# Reading a nanobody interface on a Schistosoma fibronectin type-III protein

The target is a fibronectin type-III domain-containing protein from Schistosoma, and the sequence shown may be one domain of it.

Target sequence: VKPPECSKPTAPSTPVNIKIIIIPPESPSSKSKLHITWQQPDDIPVTNFYIELKPSNSKTWQDVSADFTITEPDAILPTDNLQEFVSYEFRVIAENEAGKSLPSIPSNSIELGRYDQRKVMIGLNKSEFRGCLSIM

Starting nanobody, numbered sequentially from its first residue: QVQLVEYGGGSVQAGGYLRLSCVASGSISSIYWMGWYRQAPGKERELVASIFRNGKTDYADSVKGRFTISRDNAKNTVYLQMNSLKPEDTAVYYCAAVTEENPNVVYWGQGTQVTVSS

Co-folded model of the target and the binder:
């Protein structure tokens, strides 16, 4: 029996359901991270994912995954190069040997520093928030 | 809004064990990430262990192999099993959580004291 004329390899489907959450800093001297997750709507194989971001007011996307190999539908991103109080959106591109998907619909925006821990934490908020320090 | 309450703190001798629990209540259907932090007197608060809803975990180097984080999603509870305790583990331990609905907001518990005497 001949191998089936296999289904022609196809580029992956566009990722969907992009979600981003903050991961709190490991210590006051470190920066928070972002956990981004998404889903593939079918079983077409994916060998790699790319993540792009932009400030919400911008039309220019930049790749922020160049230093990572991403093979699972999630990633943890550093925030070292992100500005506090700027809103960002993210999108994801899937790739296999047949090519790349279209970029996903952008995630909801997320803003570092707007979450204002002082107002929502129970019991500890006051002691933690004395301090971005009394440095001008 | 989410409330977190820690249980299980206390005093133990070096080499002993304790199990902490953190019970979440309120609008909790979407708790995505939970973690344990600790703060010893005169030191910065530090992340000890964390767990995502899917079960992926992470640990500070100082506790790897001795502490185990786990969670029971049905009870919205996270546990920290602390074995081979050292005096250096003495601290107030705090539970933290992040939800999908409020991805910019970290909820904190009030803390529970752990004291390890030599």
């Amino acid at each position: 029996v001949k191998p089936p004329e296999c289904s022609k390899p196809t580029a992956p489907s566009t990722p969907v359901n992009i979600k981003i959450i903050i991961i709190p800093p490991e210590s006051p001297s470190s920066k928070s991270k972002l956990h981004i997750t998404w889903q593939q709507p079918d079983d077409i194989p994916v060998t790699n994912f790319y993540i792009e971001l932009k400030p919400s007011n911008s039309k220019t996307w930049q790749d922020v995954s160049a230093d990572f190999t991403i093979t699972e539908p999630d990633a943890i991103l550093p925030t070292d190069n992100l500005q506090e109080f700027v809103s960002y959106e993210f999108r994801v591109i899937a790739e296999n040997e047949a090519g790349k998907s279209l970029p996903s619909i952008p995630s909801n925006s997320i803003e570092l520093g707007r979450y204002d821990q002082r107002k929502v934490m129970i019991g500890l908020n006051k002691s933690e928030f004395r301090g971005c320090l009394s440095i001008m | 809004q989410v409330q977190l309450v820690e249980y299980g703190g206390g005093s133990v001798q070096a080499g002993g064990y304790l199990r902490l629990s953190c019970v979440a209540s309120g609008s909790i259907s979407s708790i995505y990430w939970m973690g344990w932090y600790r703060q010893a007197p005169g030191k910065e608060r530090e992340l000890v262990a964390s767990i995502f809803r899917n079960g992926k975990t992470d640990y500070a180097d100082s506790v790897k192999g001795r502490f185990t984080i786990s969670r029971d999603n049905a009870k919205n509870t996270v546990y920290l099993q602390m074995n081979s305790l050292k005096p250096e583990d003495t601290a107030v331990y705090y539970c933290a959580a992040v939800t999908e609905e409020n991805p910019n907001v970290v909820y904190w518990g009030q803390g529970t004291q752990v004291t390890v005497s030599s």

Nothing here was measured in a lab: the structures are computed, and each effect is called from how a structure prediction model rates the interface.

## The third loop and the charged contacts

The first design changes N to I at position 104, in CDR3, the nanobody's third binding loop. The interface with the target after this substitution is plausibly less stable. In the starting design, the binder's N104 rests against the target's I110. The model doesn't place the variant reliably, so its new contacts can't be read. A greasy isoleucine ought to suit I110, so the old contact doesn't explain the loss. N104 stays.

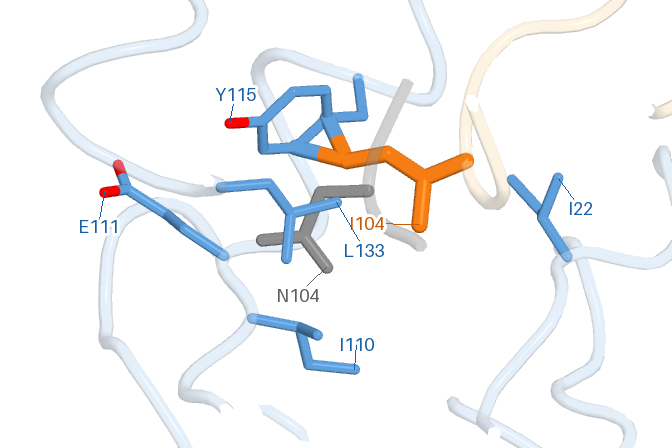
Close-up of N104I, with the old side chain in gray, the new one in orange and target residues including I22, I110 and Y115 in blue. Here and below, any dashes link polar atoms that lie close in one sampled model; the text follows the consensus of the predictions, so the two can differ.

The next design pairs K to E at position 56, in CDR2 (the second loop), with Y to A at position 107, in CDR3. The way I see it, the pair is a predicted loss for binding. K56 forms a salt bridge with the target's D74, while Y107 has no lasting contact with the target. Glutamate would set a negative charge near another negative charge, which probably hurts, though the pair was not separated and the variant's pose is uncertain. Both substitutions are dropped.

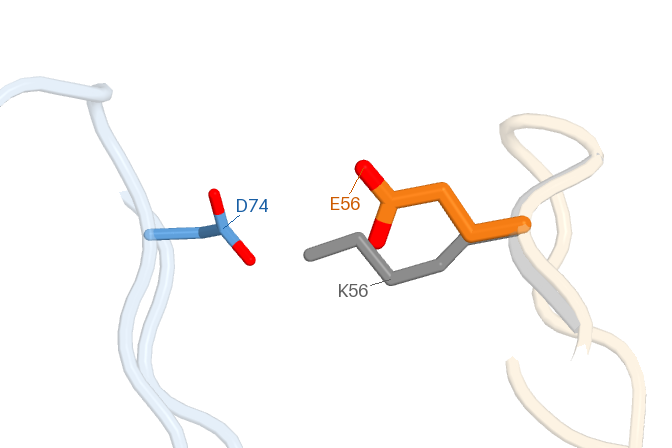
Close-up of K56E, laid onto the earlier design's pose, with the target's D74.

V to M at position 106, also in CDR3, is tried alone. Judged against the best design so far, which is still the starting one, this variant's predicted hold on the target is looser. V106 sits against the target's P24. Methionine is also hydrophobic but longer and more flexible, so it may fit less neatly there. The model gives no dependable view of the new contacts, and V106 is kept.

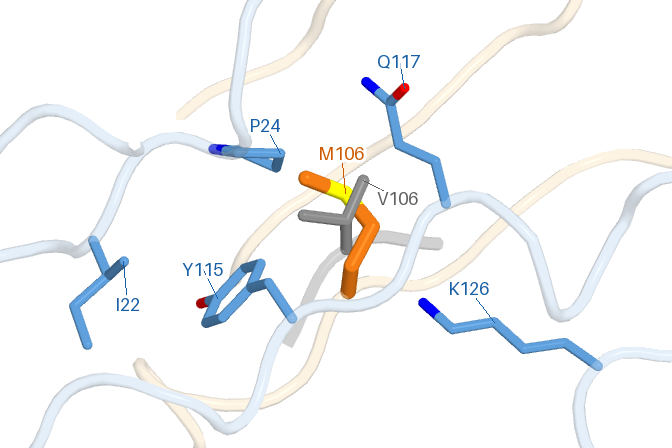
Close-up of V106M, with target residues including I22, P24 and Q117.

Two loops change together in the next design: F to N at position 52, in CDR2, and N to L at position 104. With both in place, the overall complex seems more loosely bound in the model. F52 lies against the target's I23, H35 and I76, and N104 against I110. Replacing a large aromatic ring with a small polar side chain plausibly costs hydrophobic contact, but the share owed to each substitution is unknown. Neither is carried forward.

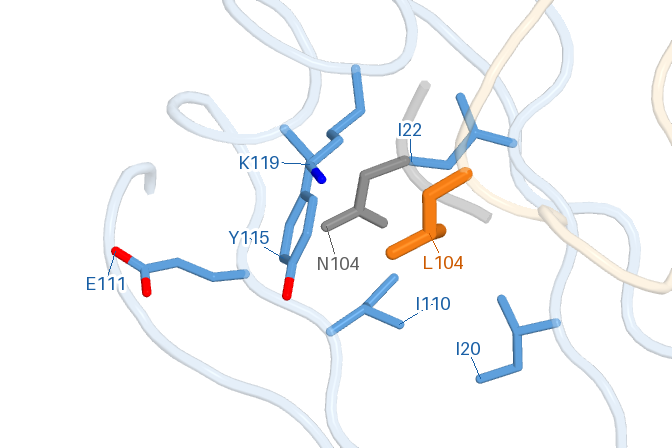
Close-up of N104L, with target residues including I22, I110 and Y115.

E to T at position 100 comes with Y to H at position 107, both in CDR3. On this prediction, the pair would make binding weaker. E100 both touches the target's K19 and forms a salt bridge with it; Y107 still has no lasting partner. Threonine is uncharged and cannot keep that salt bridge, a likely reason for the loss, although the histidine may contribute. The best design so far remains the starting one.

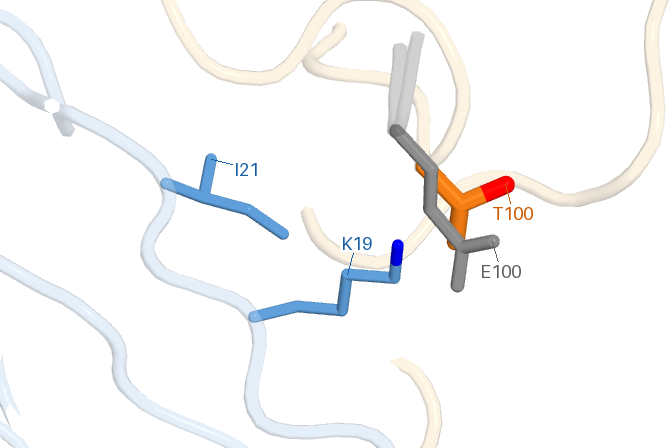
Close-up of E100T, with the target's K19 and I21.

## The tip of the third loop

Now N becomes P at position 102 and G at position 104, both in CDR3. If the two are applied to the binder, predicted binding will go up. Position 102 has no lasting target contact before or after. At 104, the contact with I110 gives way to a faint one with I22. The pose shifts, and contacts are even lost: V98 and P103 both leave I21, and P103 loses its backbone-to-backbone hydrogen bond with I22. The listed contacts therefore don't explain the gain. Both substitutions are carried forward together.

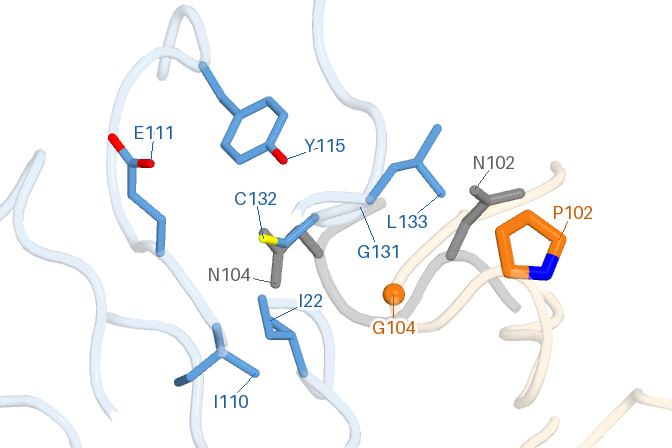
Close-up of N102P and N104G, with target residues including I22, I110 and Y115.

On this new background, F to H at position 52 is combined with V to M at position 105, in CDR3. The interface with the target after this pair is plausibly much less stable. F52 still covers I23, H35 and I76, whereas V105 has no settled contact. Histidine is smaller and more polar than phenylalanine, so it is probably a poorer neighbor for the two isoleucines. The variant's pose is unreliable, and both substitutions are dropped.

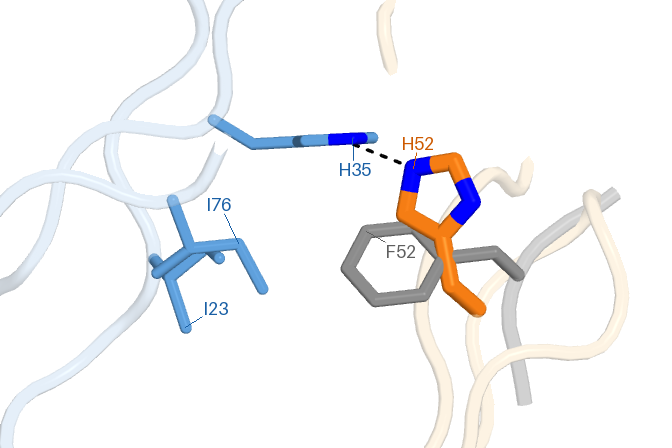
Close-up of F52H, with the target's I23, H35 and I76.

G to S at position 104 follows, alone. The way I see it, this is a non-event for predicted binding. The glycine grazes I22; after a shift in pose, the serine grazes I21 instead. Both residues are small, which may be why the exchange matters so little. G104 stays.

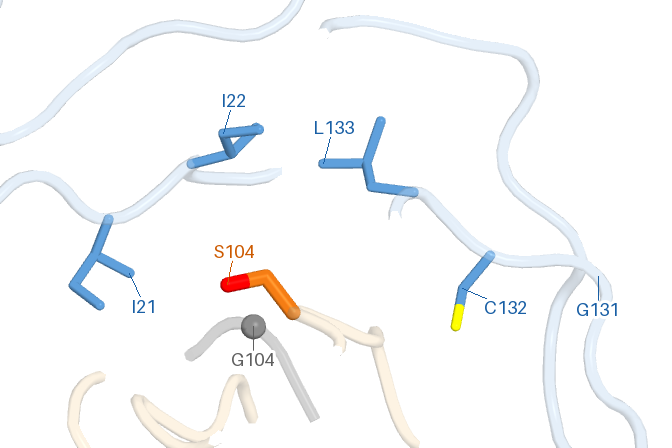
Close-up of G104S, with target residues including I21 and I22.

The same position is then changed from G to P. Judged against the best design so far, this variant's predicted hold on the target is neither firmer nor looser. The pose moves again, and the slight contact passes from I22 to Y115. One faint contact replaces another, consistent with the flat result. G104 is retained.

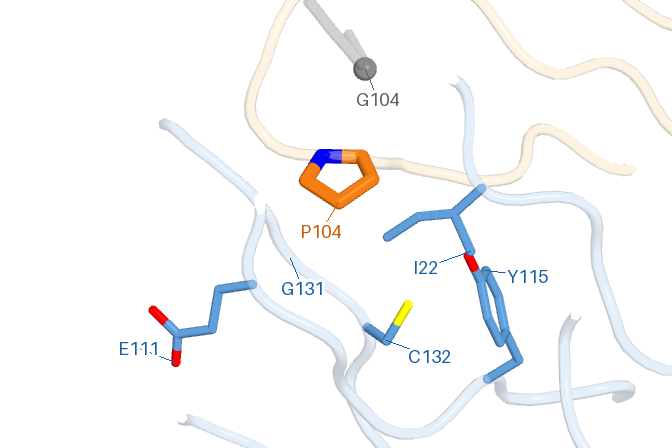
Close-up of G104P, with target residues including I22 and Y115.

## The hydrophobic side chains of the first two loops

F to K at position 52 is joined by P to A at position 103, in CDR3. With both made, the overall complex seems much more loosely bound in the model. F52 covers I23, H35 and I76, while P103 has had no lasting contact since the pose shifted. Lysine brings a positive charge to a largely hydrophobic patch, a plausible source of the damage, but alanine's part is not isolated. Both are dropped.

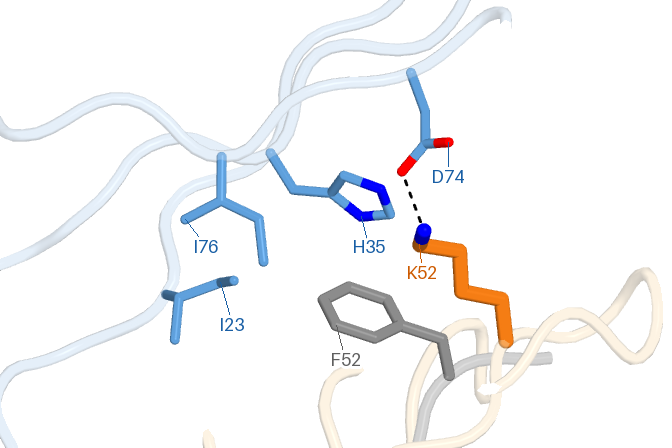
Close-up of F52K, with target residues including I23, H35 and I76.

W to V at position 33, in CDR1 (the first loop), is tested by itself. On this prediction, it would make binding much weaker. W33 lies over the target's I23 and P24. Valine is hydrophobic too, but far smaller and not aromatic, so it probably covers less of that surface. The new pose is unclear, and W33 stays.

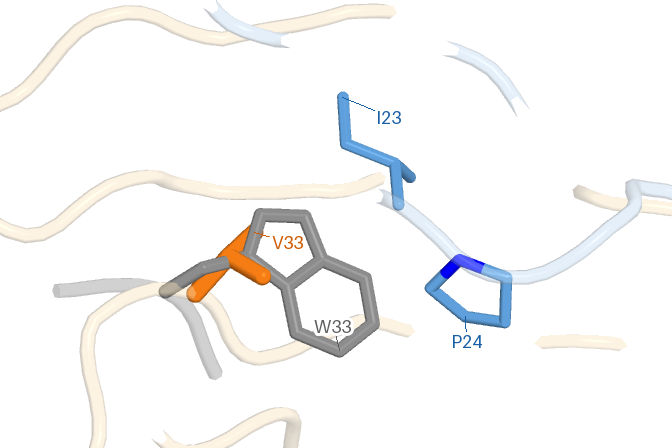
Close-up of W33V, with the target's I23 and P24.

The next design makes W to F at position 33 and F to Y at position 52. If both are applied to the binder, predicted binding will go down sharply. W33 and F52 meet at I23, with W33 also touching P24 and F52 touching H35 and I76. Both positions remain aromatic, so aromaticity alone does not seem to be enough. The two effects cannot be separated, and both original residues are kept.

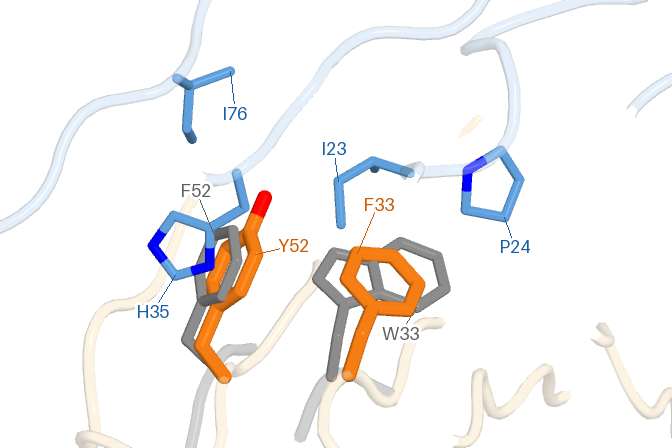
Close-up of W33F and F52Y, with the target's I23, P24, H35 and I76.

F to V at position 52 is a cleaner test, with nothing else altered. The interface with the target after this substitution is plausibly less stable. The pose shifts, and valine keeps only H35, losing I23 and I76. Its smaller side chain likely reaches less of the patch. F52 is retained.

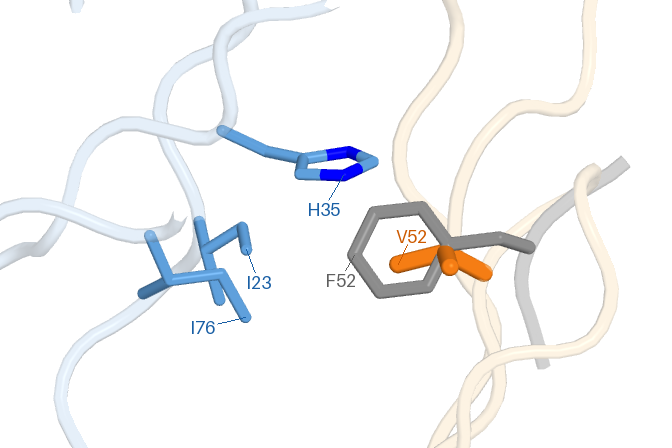
Close-up of F52V, with the target's I23, H35 and I76.

## Position 103 and its neighbors

P to S at position 103 is made alone. The way I see it, this is a large predicted gain for binding. The proline had no lasting contact in the best design so far; after a shift in pose, the serine lightly meets the target's I22 and Y115. Contacts this faint don't account for so large an effect. S103 is carried forward.

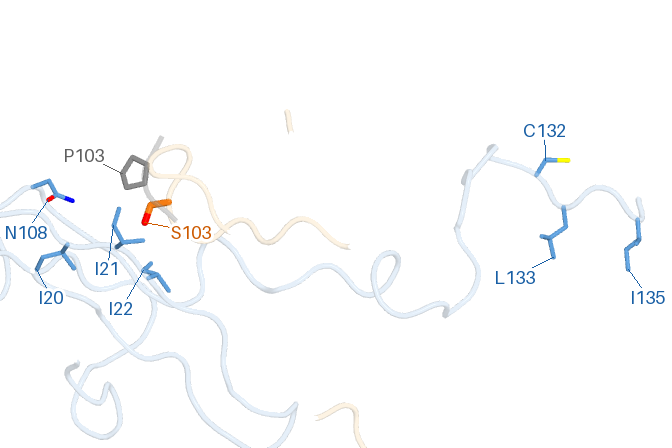
Close-up of P103S, with target residues including I21, I22 and N108.

F to P at position 52 is next paired with S to D at position 103. Judged against the best design so far, this variant's predicted hold on the target is much looser. F52 still spans I23, H35 and I76, and S103 lightly meets I22 and Y115. Proline is smaller than phenylalanine and not aromatic, so it probably fills the patch poorly; the aspartate may also matter. With no trustworthy pose to compare, both are dropped.

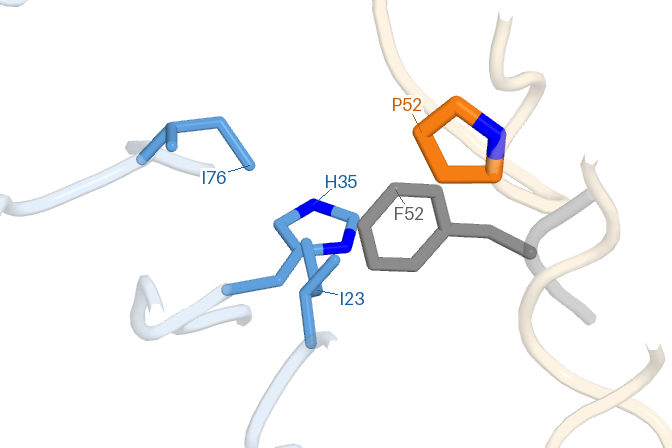
Close-up of F52P, with the target's I23, H35 and I76.

## The first loop beside H35

Y to D at position 32, in CDR1, is made alone. With this substitution, the overall complex seems more tightly bound in the model. Y32 touches I21 and H35 and hydrogen-bonds to H35; D32 keeps only I21. Elsewhere, the shifted pose lets V98 touch I21 and E100 touch K19, and the backbone of G104 gains a hydrogen bond to Q117. Those gains may outweigh the local loss. D32 is carried forward.

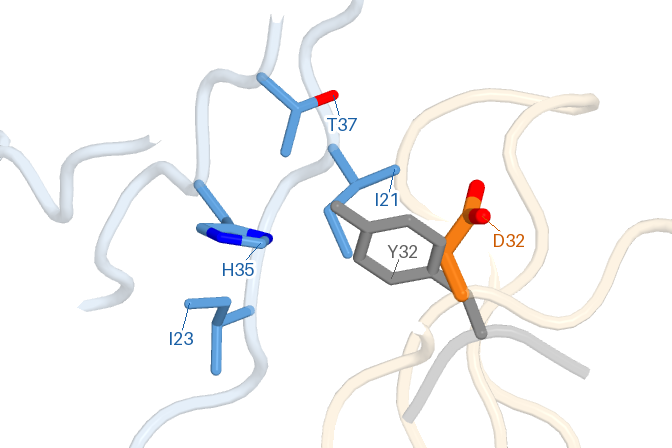
Close-up of Y32D, with target residues including I21 and H35.

F to L at position 52 is combined with S to P at position 103. On this prediction, the pair would make binding stronger. L52 keeps H35 and I76 but gives up I23. P103 touches I21, I110 and Y115 and forms a backbone-to-backbone hydrogen bond with I22, where serine made only light contacts. D32 also now touches and hydrogen-bonds to H35. The firmer contacts at 103 may help, but neither substitution was tested alone here. Both are carried forward.

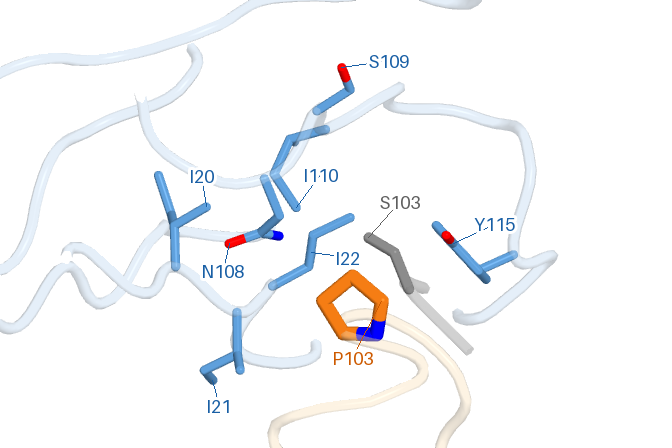
Close-up of S103P, with target residues including I21, I22, I110 and Y115.

## The final design

This last design is the overall best, and it is predicted to be far better than the start. It differs by Y32D, F52L, N102P and N104G; position 103 has returned to its original proline.

Final nanobody: QVQLVEYGGGSVQAGGYLRLSCVASGSISSIDWMGWYRQAPGKERELVASILRNGKTDYADSVKGRFTISRDNAKNTVYLQMNSLKPEDTAVYYCAAVTEEPPGVVYWGQGTQVTVSS

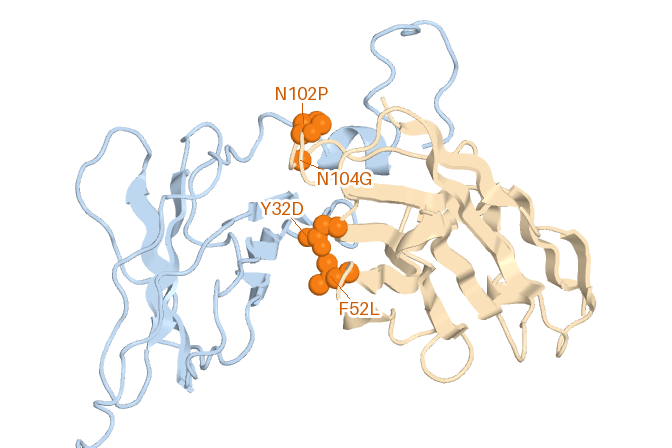
The whole final complex, with the target in pale blue, the binder in pale orange and the side chains that differ from the start as orange spheres.

## What this target wants from a binder

The predictions favor a hydrophobic center flanked by well-placed charges. At position 33, they favor keeping tryptophan over I23 and P24: valine alone is a large loss, and phenylalanine fails in company with F52Y. Position 52 faces I23, H35 and I76 and seems to need a hydrophobic side chain of some size. Valine alone falls short, and the polar or charged replacements all appear in losing pairs. Leucine appears in a winning pair, so its own merit is unproven.

Charges should answer the target's. K56 opposite D74 and E100 opposite K19 look worth keeping, though both were only disturbed alongside changes at 107. Aspartate at 32 is favored over tyrosine, and in the final pose it bonds to H35.

In CDR3, valine at 106 is preferred to methionine against P24. Position 104 accepts glycine, serine or proline about equally, while isoleucine loses alone and leucine loses in a pair, so bulky hydrophobic residues there are best avoided. Position 103 depends on its surroundings: serine beats proline in one background, yet proline returns in the best design alongside L52. It is safer to retest that position whenever its neighbors change.